# A nanobody on a helix-and-strand face of a DUF1877 domain protein

## The covered surface

The nanobody covers a mixed patch of its target, a DUF1877 domain-containing protein from Lachnoanaerobaculum (the chain shown may be one domain of it). Helix residues supply aromatic and other greasy side chains along with a few polar ones. Strand residues add a largely hydrophobic area, and nearby loops contribute serines and charged groups. A binder here has to cover grease while satisfying the polar groups around it.

The structures and the effects on binding described on this page were all computed; none was measured in an experiment.

Target sequence: MGIIANYQYLSDKNLKEMKLFYNEAVDDIEDDKDGSDDIEIQLDMDKMWDALHFALTGVGKDDAIENNHLSEAVFGVNSIKSSGEYIAYTQKSKVKDIVLALEDFDIDKALENLSISRFKEANIYPNIWDYEEDADKIREELRTYFQRLRDFYKKILEVNGNVVIIIC

Starting nanobody sequence: EVQLVESGGGLVQPGGSLRLSCAASGFSIRFASMSWVRQAPGKGLEWVSYIKALTGTTNYADSVKGRFTISRDNSKNTLYLQMNSLRAEDTASYYCAREKPGSTVPDVWGQGTLVTVSS

Modelled complex:
Amino acid sequence: MGIIANYQYLSDKNLKEMKLFYNEAVDDIEDDKDGSDDIEIQLDMDKMWDALHFALTGVGKDDAIENNHLSEAVFGVNSIKSSGEYIAYTQKSKVKDIVLALEDFDIDKALENLSISRFKEANIYPNIWDYEEDADKIREELRTYFQRLRDFYKKILEVNGNVVIIIC
Amino acid sequence: EVQLVESGGGLVQPGGSLRLSCAASGFSIRFASMSWVRQAPGKGLEWVSYIKALTGTTNYADSVKGRFTISRDNSKNTLYLQMNSLRAEDTASYYCAREKPGSTVPDVWGQGTLVTVSS
Repeated sequence: MGIIANYQYLSDKNLKEMKLFYNEAVDDIEDDKDGSDDIEIQLDMDKMWDALHFALTGVGKDDAIENNHLSEAVFGVNSIKSSGEYIAYTQKSKVKDIVLALEDFDIDKALENLSISRFKEANIYPNIWDYEEDADKIREELRTYFQRLRDFYKKILEVNGNVVIIIC
Repeated sequence: EVQLVESGGGLVQPGGSLRLSCAASGFSIRFASMSWVRQAPGKGLEWVSYIKALTGTTNYADSVKGRFTISRDNSKNTLYLQMNSLRAEDTASYYCAREKPGSTVPDVWGQGTLVTVSS
């Protein structure tokens, strides 16, 4: 049991439905009535969302960086007020900048400089940063999730989609 | 207008199967955490199964685990409960419920559908 991040495609219709469900303002959404109910693009980030965010940005979940495309890749552009879980969305107009940021990011260099003690000092979820002998395993896991996150956003861009993020 | 309408109940012999449906209108079930709850004659409410918003993670009461399967079809905006290996103690009115947006407290209930398991 743990806190897991899930990322999913939203059509314009789906984004409108989600905003209505959460009583969010429904302004400036193009209505794609023929939008793609058949498109299923999703990513399960498991528990590694905070650690990947830290590798990308140098800060943890409590210090997510507004208007930073790497931080937005993990936490979304627009958060939704919720009492139990973190919910956010990213409209399609913002996806290209996120893809460019992920494509320009040198994950291998970031992981080469990875220090387990920095994760522990920053209290990065899930707080498993006690053993330096795990470093190579952790680096490989983060590389894999980085690649999956980048591929997810590239697929979203290809279909001109929006994104919903839930961390629970 | 938010509505949940259950169907698919009926009389079935022990060991039999039924599939319950819960048609939702006025909201998209993809974004809602949804539950099945049952009430046996003369008894209180018993939680049966749960499916989480977006992720579709499922959970079951111990009394039904391995026999019942909750699922949803987002394109039909419908929640399902597949009930296999039915027993007399499964006799109850079955209700679907939606959790309030951004909360864990149910706010919308269906009218229920009766399942009777009897020889």

Numbering runs sequentially along each chain and does not follow an antibody scheme.

In the starting model, CDR1 of the binder lay mostly on the target's helix residues. Binder Phe31 sat among target Leu10, Asn14, Glu17, Met18 and Phe21, while binder Phe27 and Ala32 also touched Phe21. Binder Arg30 reached target Gln8, Asn14 and the backbone of Tyr9 with hydrogen bonds. CDR2 faced the strands: binder Leu54 covered target Val164 and Ile166, Thr55 met Asn6, and Lys52 formed a salt bridge with Glu85. In CDR3, binder Arg98 and Pro101 leaned on Phe21, and Gly102 met the loop at Ser83.

## CDR3 at the serine loop, CDR1 at the helix

In round 1, the Gly102 to Leu variant bound the target far worse, probably. Gly102 had made a backbone-to-backbone hydrogen bond with target Ser83, plus a second bond from its backbone to the same serine. The model of the leucine variant gave no dependable placement, so the contacts could not say why it fared so badly. Glycine stayed.

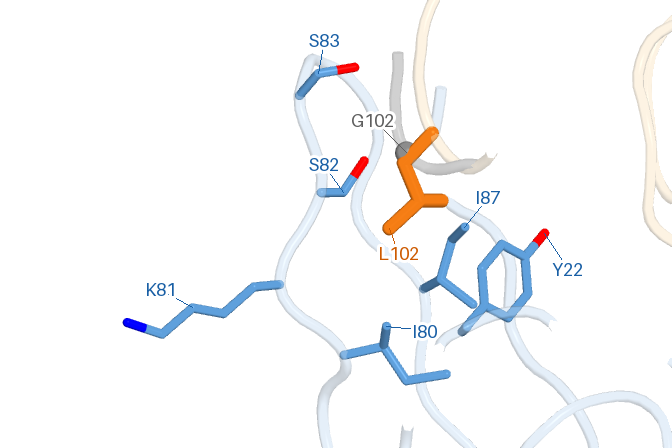
Close-up of Gly102 to Leu near target Tyr22, Ile80, Ser83 and Ile87, with the old side chain in gray, the new one in orange and the target's residues in blue. Here and below, any dashes link polar atoms that lie close in one sampled model; the text counts only contacts that most of the models share.

With Ser28 to Arg in round 2, predicted binding came out about equal to that of the incumbent. Ser28, in CDR1, had rested against target Glu17. Arginine kept that contact and added a salt bridge to the same glutamate. Opposite charges suit each other, but the attraction may have been offset by the cost of stripping water from both groups. The mutation was not carried forward.

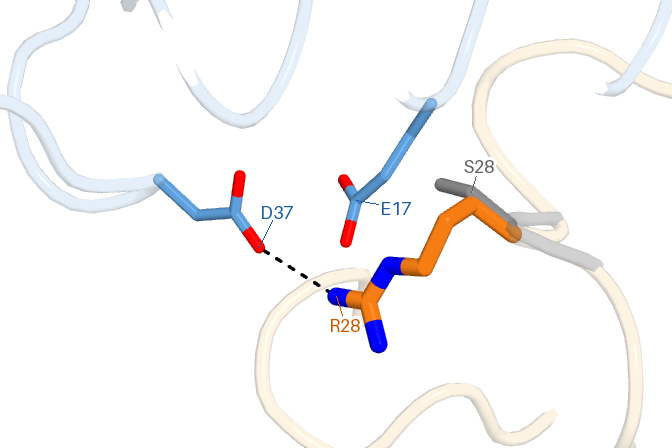
Close-up of Ser28 to Arg, with target Glu17 and Asp37 drawn.

In terms of binding the target, Arg98 to Phe together with Gly102 to Thr, the pair tried in round 3, presumably made the binder inferior to the incumbent. Phe98 still lay against target Phe21, as Arg98 had. Thr102 lost both backbone bonds to Ser83 and only came near that residue and Asn23, although the backbone of neighboring Pro101 picked up a bond to Ser83. The lost bonds may have mattered, but the pair could not show which mutation did the harm. The incumbent stood.

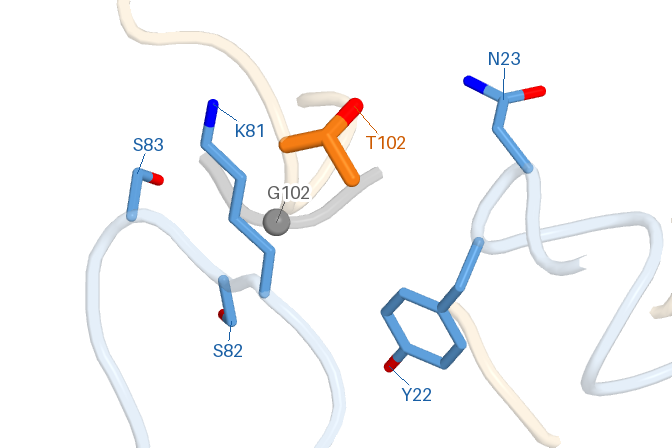
Close-up of the Gly102 to Thr mutation, with target Tyr22, Asn23, Ser82 and Ser83 among the residues drawn.

The predicted binding outcome for Arg30 to Asn plus Gly102 to Lys in round 4, with the incumbent as the point of comparison, was a large loss. Arg30 had supplied hydrogen bonds to target Gln8, Asn14 and the backbone of Tyr9, and Gly102 its two bonds to Ser83. Neither replacement could be placed reliably. Asparagine is shorter than arginine and uncharged, so it may not have covered the same polar groups, but the share of each mutation stayed unknown. Both were dropped.

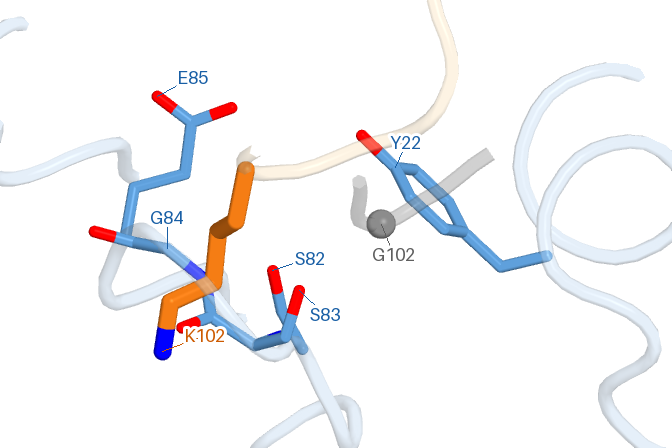
Close-up of the Gly102 to Lys mutation, laid onto the earlier design's pose, with target Tyr22, Ser83 and Glu85 among the residues drawn.

## CDR2 over the strands, with its neighbors

Against the incumbent, Thr55 to Ile in round 5 likely won on binding. Thr55, in CDR2, had touched only target Asn6. Isoleucine kept that contact and added Ile4 and Cys168, while binder Lys52 lost its contact with Cys168. The larger, fully hydrophobic side chain probably suited this greasy stretch better than threonine with its hydroxyl. Ile55 was carried forward, making this variant the new incumbent.

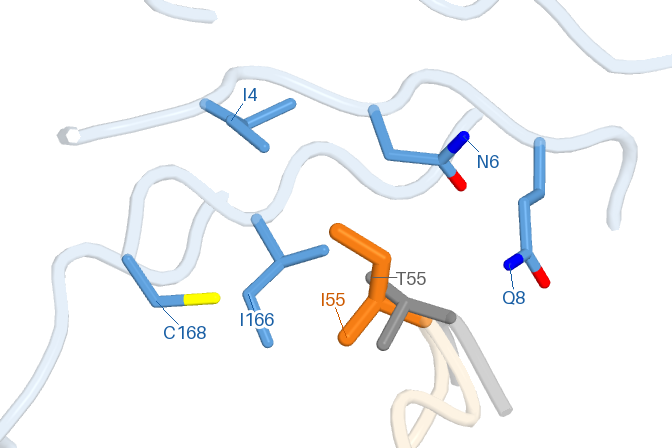
Close-up of Thr55 to Ile, with target Ile4, Asn6 and Cys168 among the residues drawn.

In round 6, the variant combining Leu54 to Ser with Pro101 to Ser bound the target far worse, probably. Leu54 had covered target Val164 and Ile166 while its backbone bonded to Gln8, and Pro101 had rested on Phe21. The model did not settle on a trustworthy arrangement for either serine. Both mutations swapped a hydrophobic side chain for a small polar one, a likely handicap here, but the round could not separate them. The incumbent kept Leu54 and Pro101.

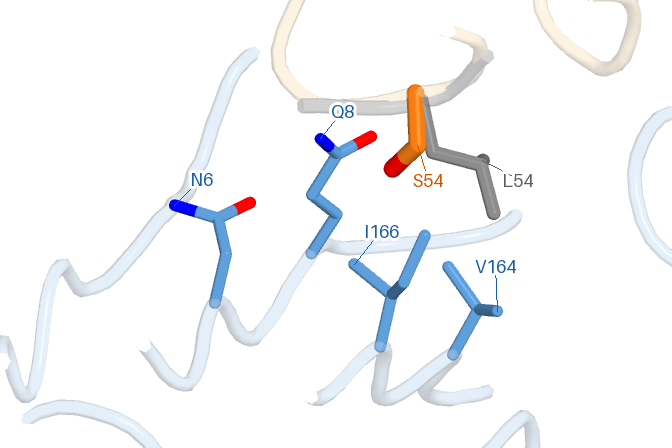
Close-up of the Leu54 to Ser mutation, laid onto the earlier design's pose, with target Asn6, Gln8, Val164 and Ile166 drawn.

With Gly102 to Leu, tried again in round 7 but now beside Ile55, predicted binding came out about equal to that of the incumbent. This time the leucine had a clear place, against target Tyr22 and Ile80. Both of glycine's bonds to Ser83 were gone, while the backbone of binder Phe31 gained one to Tyr22. The new hydrophobic contact may have paid for the lost bonds. Why the same mutation had fared so much worse in round 1 was not evident from the contacts. Gly102 was retained.

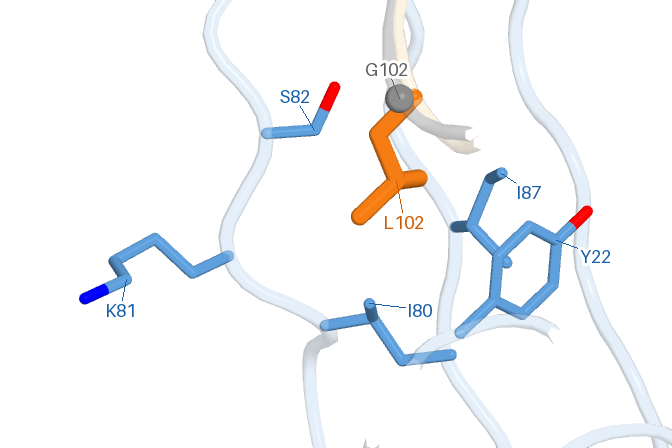
Close-up of Gly102 to Leu, with target Tyr22, Ile80, Ser82 and Ile87 among the residues drawn.

In terms of binding the target, Arg30 to Val in round 8 presumably made the binder far inferior to the incumbent. Arg30 still held its hydrogen bonds to target Gln8, Asn14 and the backbone of Tyr9. Valine's side chain cannot form hydrogen bonds, which probably left these polar groups unserved, though its own position was not modelled with confidence. Here the mutation stood alone, so the predicted loss belonged to position 30. Arginine stayed.

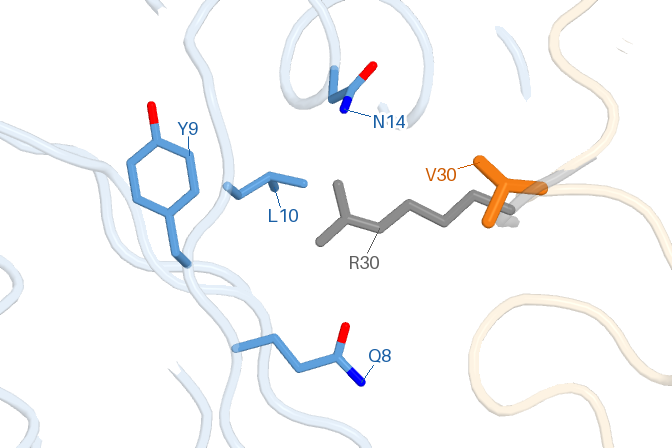
Close-up of Arg30 to Val, with target Gln8, Tyr9, Leu10 and Asn14 drawn.

The predicted binding outcome for Ala53 to Gly in round 9, with the incumbent as the point of comparison, was a gain. Residue 53, in CDR2, had only a marginal contact with target Ile166 before and after. Elsewhere, binder Lys52 regained its contact with Cys168, and Gly102 kept its backbone-to-backbone bond with Ser83 but lost the second one. These small shifts did not explain the gain; glycine's greater backbone freedom may have helped the loop settle. Gly53 joined Ile55 in the new incumbent.

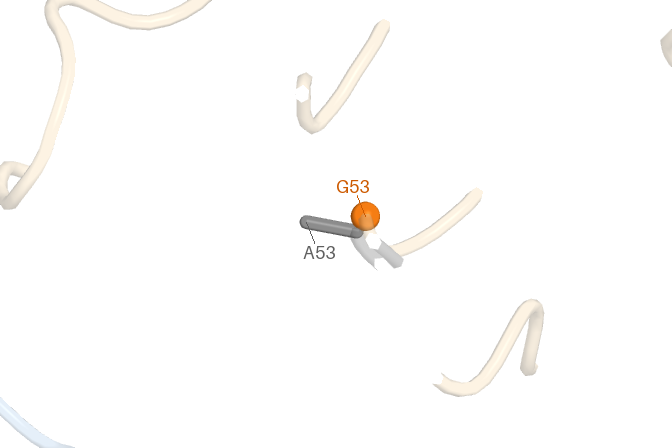
Close-up of Ala53 to Gly, where no target residue is close enough to be drawn.

Against the incumbent, Ile55 to Gln in round 10 likely lost on binding by a wide margin. Ile55 had covered target Ile4, Asn6 and Cys168. Glutamine's side chain hydrogen-bonded to the backbone of Ile4 and touched Ile166 and Cys168, and Gly102 recovered its second bond to Ser83. Those bonds evidently did not compensate in the prediction, perhaps because burying a polar amide among hydrophobic residues is costly. Isoleucine stayed.

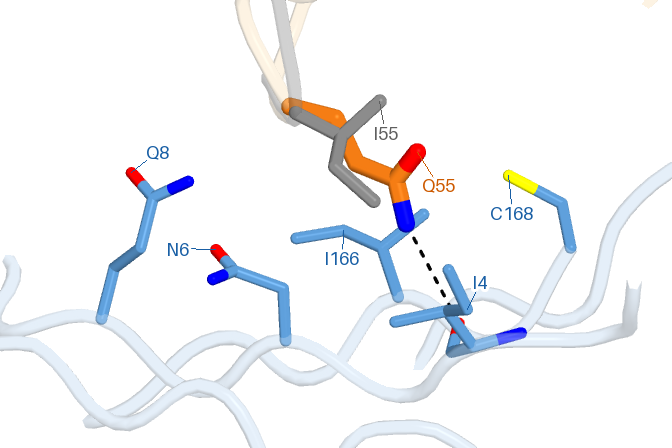
Close-up of Ile55 to Gln, with target Ile4, Asn6, Ile166 and Cys168 among the residues drawn.

## Position 102 and the greasy contact of Leu54

In round 11, the Gly102 to Thr variant bound the target worse, probably. Threonine gave up the remaining backbone bond to target Ser83 and made only a glancing contact there. Leu54 gained a contact with Ile87 and Ile55 one with Ile166, but Phe27 came away from Phe21. The likeliest reason is that threonine lost a hydrogen bond without finding a good contact of its own. The incumbent was unchanged.

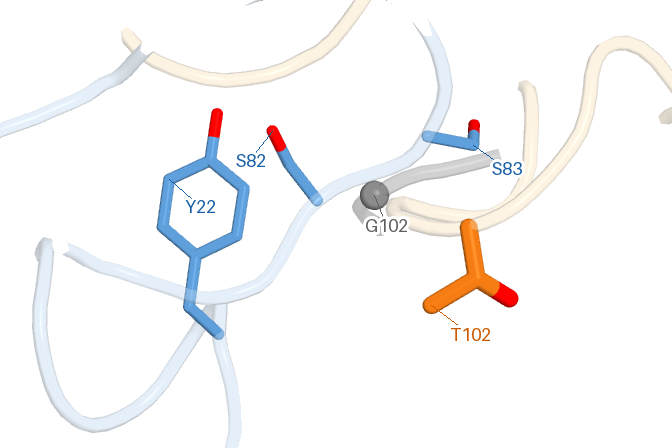
Close-up of Gly102 to Thr, with target Tyr22, Ser82 and Ser83 drawn.

With Gly102 to Val in round 12, predicted binding came out weaker than for the incumbent. Valine also lost the backbone bond and only brushed target Ser82 and Ser83, though Leu54 again gained Ile87. A hydrophobic side chain next to two polar serines probably had little to offer in exchange. Glycine was kept.

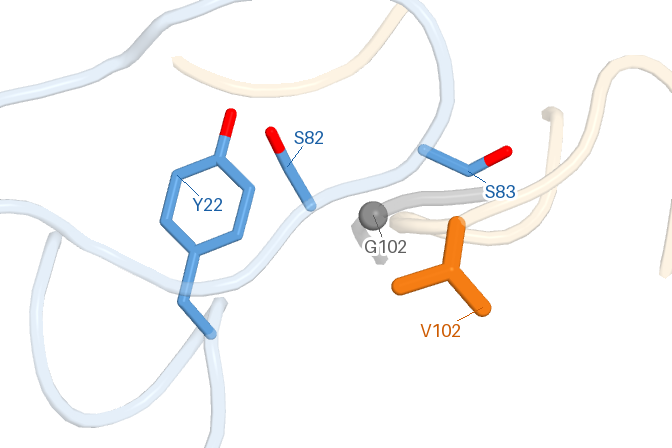
Close-up of Gly102 to Val, with target Tyr22, Ser82 and Ser83 drawn.

In terms of binding the target, Leu54 to Ser in round 13 presumably made the binder far inferior to the incumbent. The serine's backbone still bonded to target Gln8, but the cover over Val164 and Ile166 was gone. Changes spread beyond it: Arg30 lost its bond to Gln8, and Ile55 traded Ile4 and Cys168 for Ile166. Phe31 gained Asn14, and Gly102 regained its second bond to Ser83. The missing hydrophobic bulk was the probable cause, and this time Pro101 was untouched. Leu54 remained.

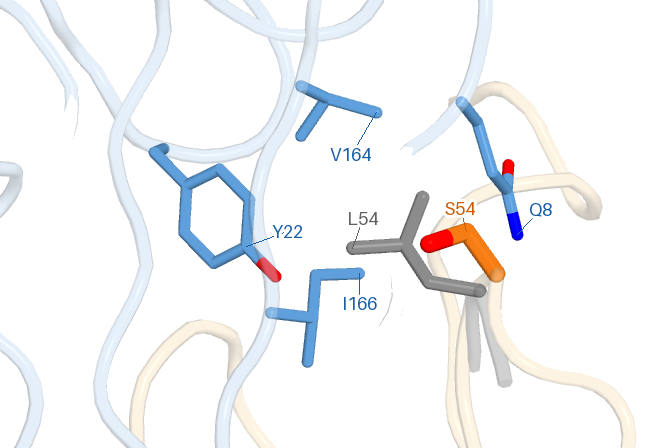
Close-up of Leu54 to Ser, with target Gln8, Tyr22, Val164 and Ile166 drawn.

The predicted binding outcome for Gly102 to Asn in round 14, with the incumbent as the point of comparison, was a loss. Asparagine touched target Tyr22 and Ser82, and its backbone kept one hydrogen bond to Ser83, though no longer backbone to backbone. Phe31 gained Asn14 while Phe27 lost Phe21. A polar amide may be a poor partner for the tyrosine ring, but the contacts gave no decisive reason. The mutation was set aside.

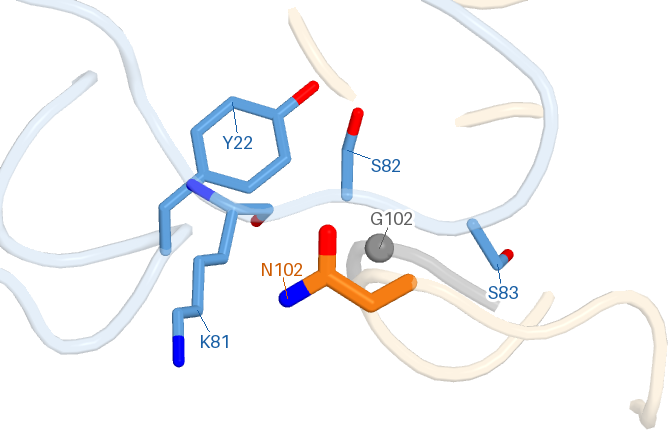
Close-up of Gly102 to Asn, with target Tyr22, Ser82 and Ser83 among the residues drawn.

Against the incumbent, Glu99 to Asp combined with Gly102 to Leu in round 15 likely won on binding. Residue 99 had no lasting contact with the target as either glutamate or aspartate. Leu102 gave up the backbone bond to Ser83 and lay against Tyr22, where a greasy side chain probably fits an aromatic ring well. Leucine alone had only tied in round 7, on an incumbent that still had Ala53, and aspartate was never tested alone, so the gain belonged to the pair. Both mutations were carried forward.

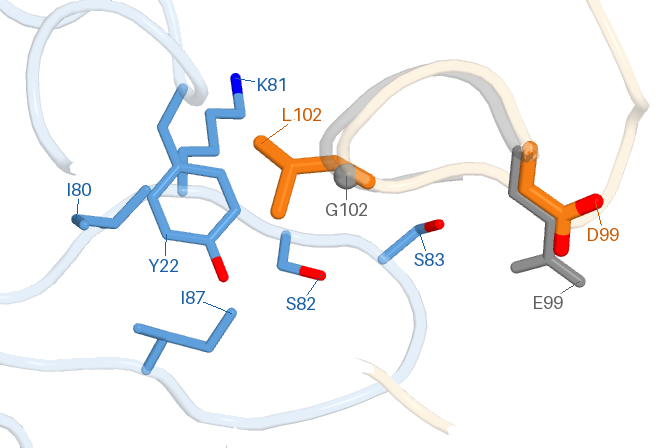
Close-up of Gly102 to Leu and Glu99 to Asp, with target Tyr22, Ile80, Ser83 and Ile87 among the residues drawn.

## Leu54 and Phe31 among the hydrophobic residues

In round 16, the Leu54 to Phe variant bound the target far worse, probably. Phenylalanine kept target Val164 and Ile166 and added Met18 and Tyr22, but the backbone bond to Gln8 disappeared. Phe31 exchanged Leu10 for Asn14, and Lys52 lost Cys168. The larger ring probably demanded more room than leucine and disturbed its surroundings, so extra contacts did not mean a better predicted fit. Leucine stayed.

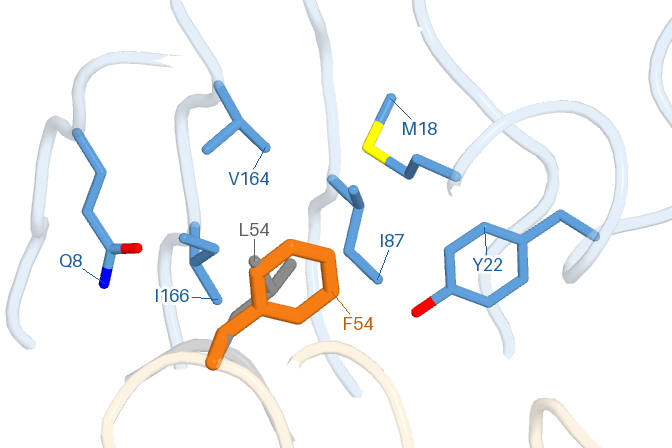
Close-up of Leu54 to Phe, with target Gln8, Met18, Tyr22, Val164 and Ile166 among the residues drawn.

With Phe31 to Tyr in round 17, predicted binding came out far weaker than for the incumbent. Phe31 had nestled against target Leu10, Glu17, Met18 and Phe21. Tyrosine adds just one hydroxyl, but that polar group may be unwelcome in such greasy company. The variant's placement was too uncertain to confirm this. Phe31 was kept.

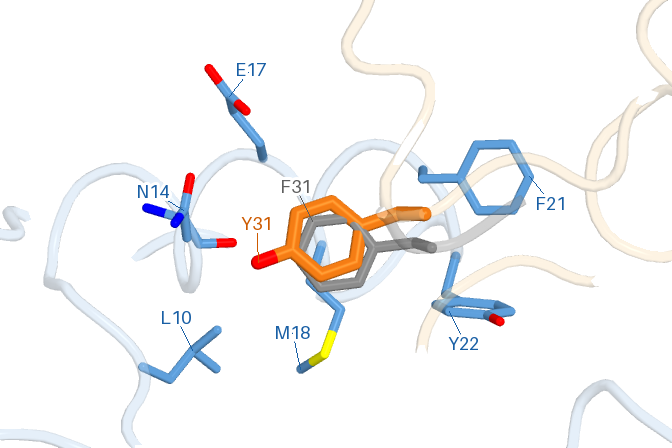
Close-up of Phe31 to Tyr, with target Leu10, Glu17, Met18 and Phe21 among the residues drawn.

The best design was therefore the one from round 15, carrying Gly53, Ile55, Asp99 and Leu102. Its binding was predicted to be far better than that of the starting nanobody, and its interface was modelled with confidence.

Best nanobody sequence: EVQLVESGGGLVQPGGSLRLSCAASGFSIRFASMSWVRQAPGKGLEWVSYIKGLIGTTNYADSVKGRFTISRDNSKNTLYLQMNSLRAEDTASYYCARDKPLSTVPDVWGQGTLVTVSS

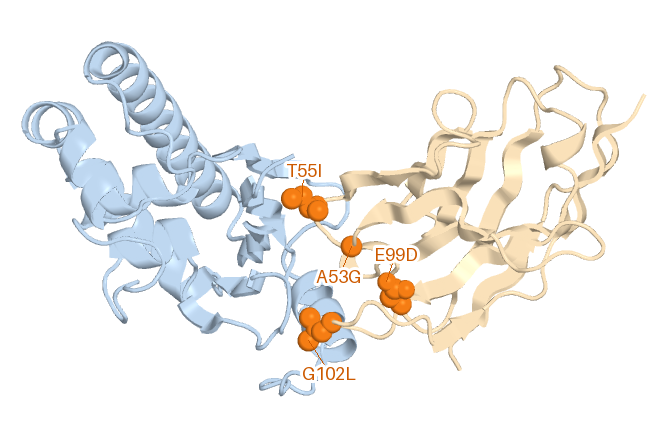
The whole final complex, with the target in pale blue, the binder in pale orange and the side chains that differ from the start as orange spheres.

## What this target wants from a binder

The predictions favor a hydrophobic core with a few well-placed polar contacts. At binder position 31, they favor phenylalanine against Leu10, Met18 and Phe21 of the target; even tyrosine was expected to cost a great deal. At position 54, they favor leucine over Val164 and Ile166, since serine looked too small and polar and phenylalanine probably too large. Position 55 calls for a greasy side chain such as isoleucine near Ile4 and Cys168. Threonine was predicted to be weaker there, and glutamine much weaker despite its hydrogen bond.

Arginine is the favored choice at position 30, where it serves Gln8, Asn14 and the backbone of Tyr9. Valine was predicted to be a severe loss, and asparagine failed only in company with Lys102, so its own effect is unknown. Lys52 kept a salt bridge with Glu85 in the best model, but no replacement was tried.

Position 102 depends on its surroundings. Glycine can bond to Ser83 through its backbone, while leucine can lie on Tyr22. Leucine went from a large predicted loss to a tie and then, paired with Asp99, to a gain. Threonine, valine and asparagine were each predicted to be worse than glycine, and lysine was tested only alongside Asn30.

Glycine at position 53 is favored over alanine for reasons the contacts leave open. An added charge at position 28 brought no predicted benefit, even with Glu17 in reach. The general caution is to avoid polar groups in the greasy center, and not to assume that more contacts or an extra salt bridge will improve the binder.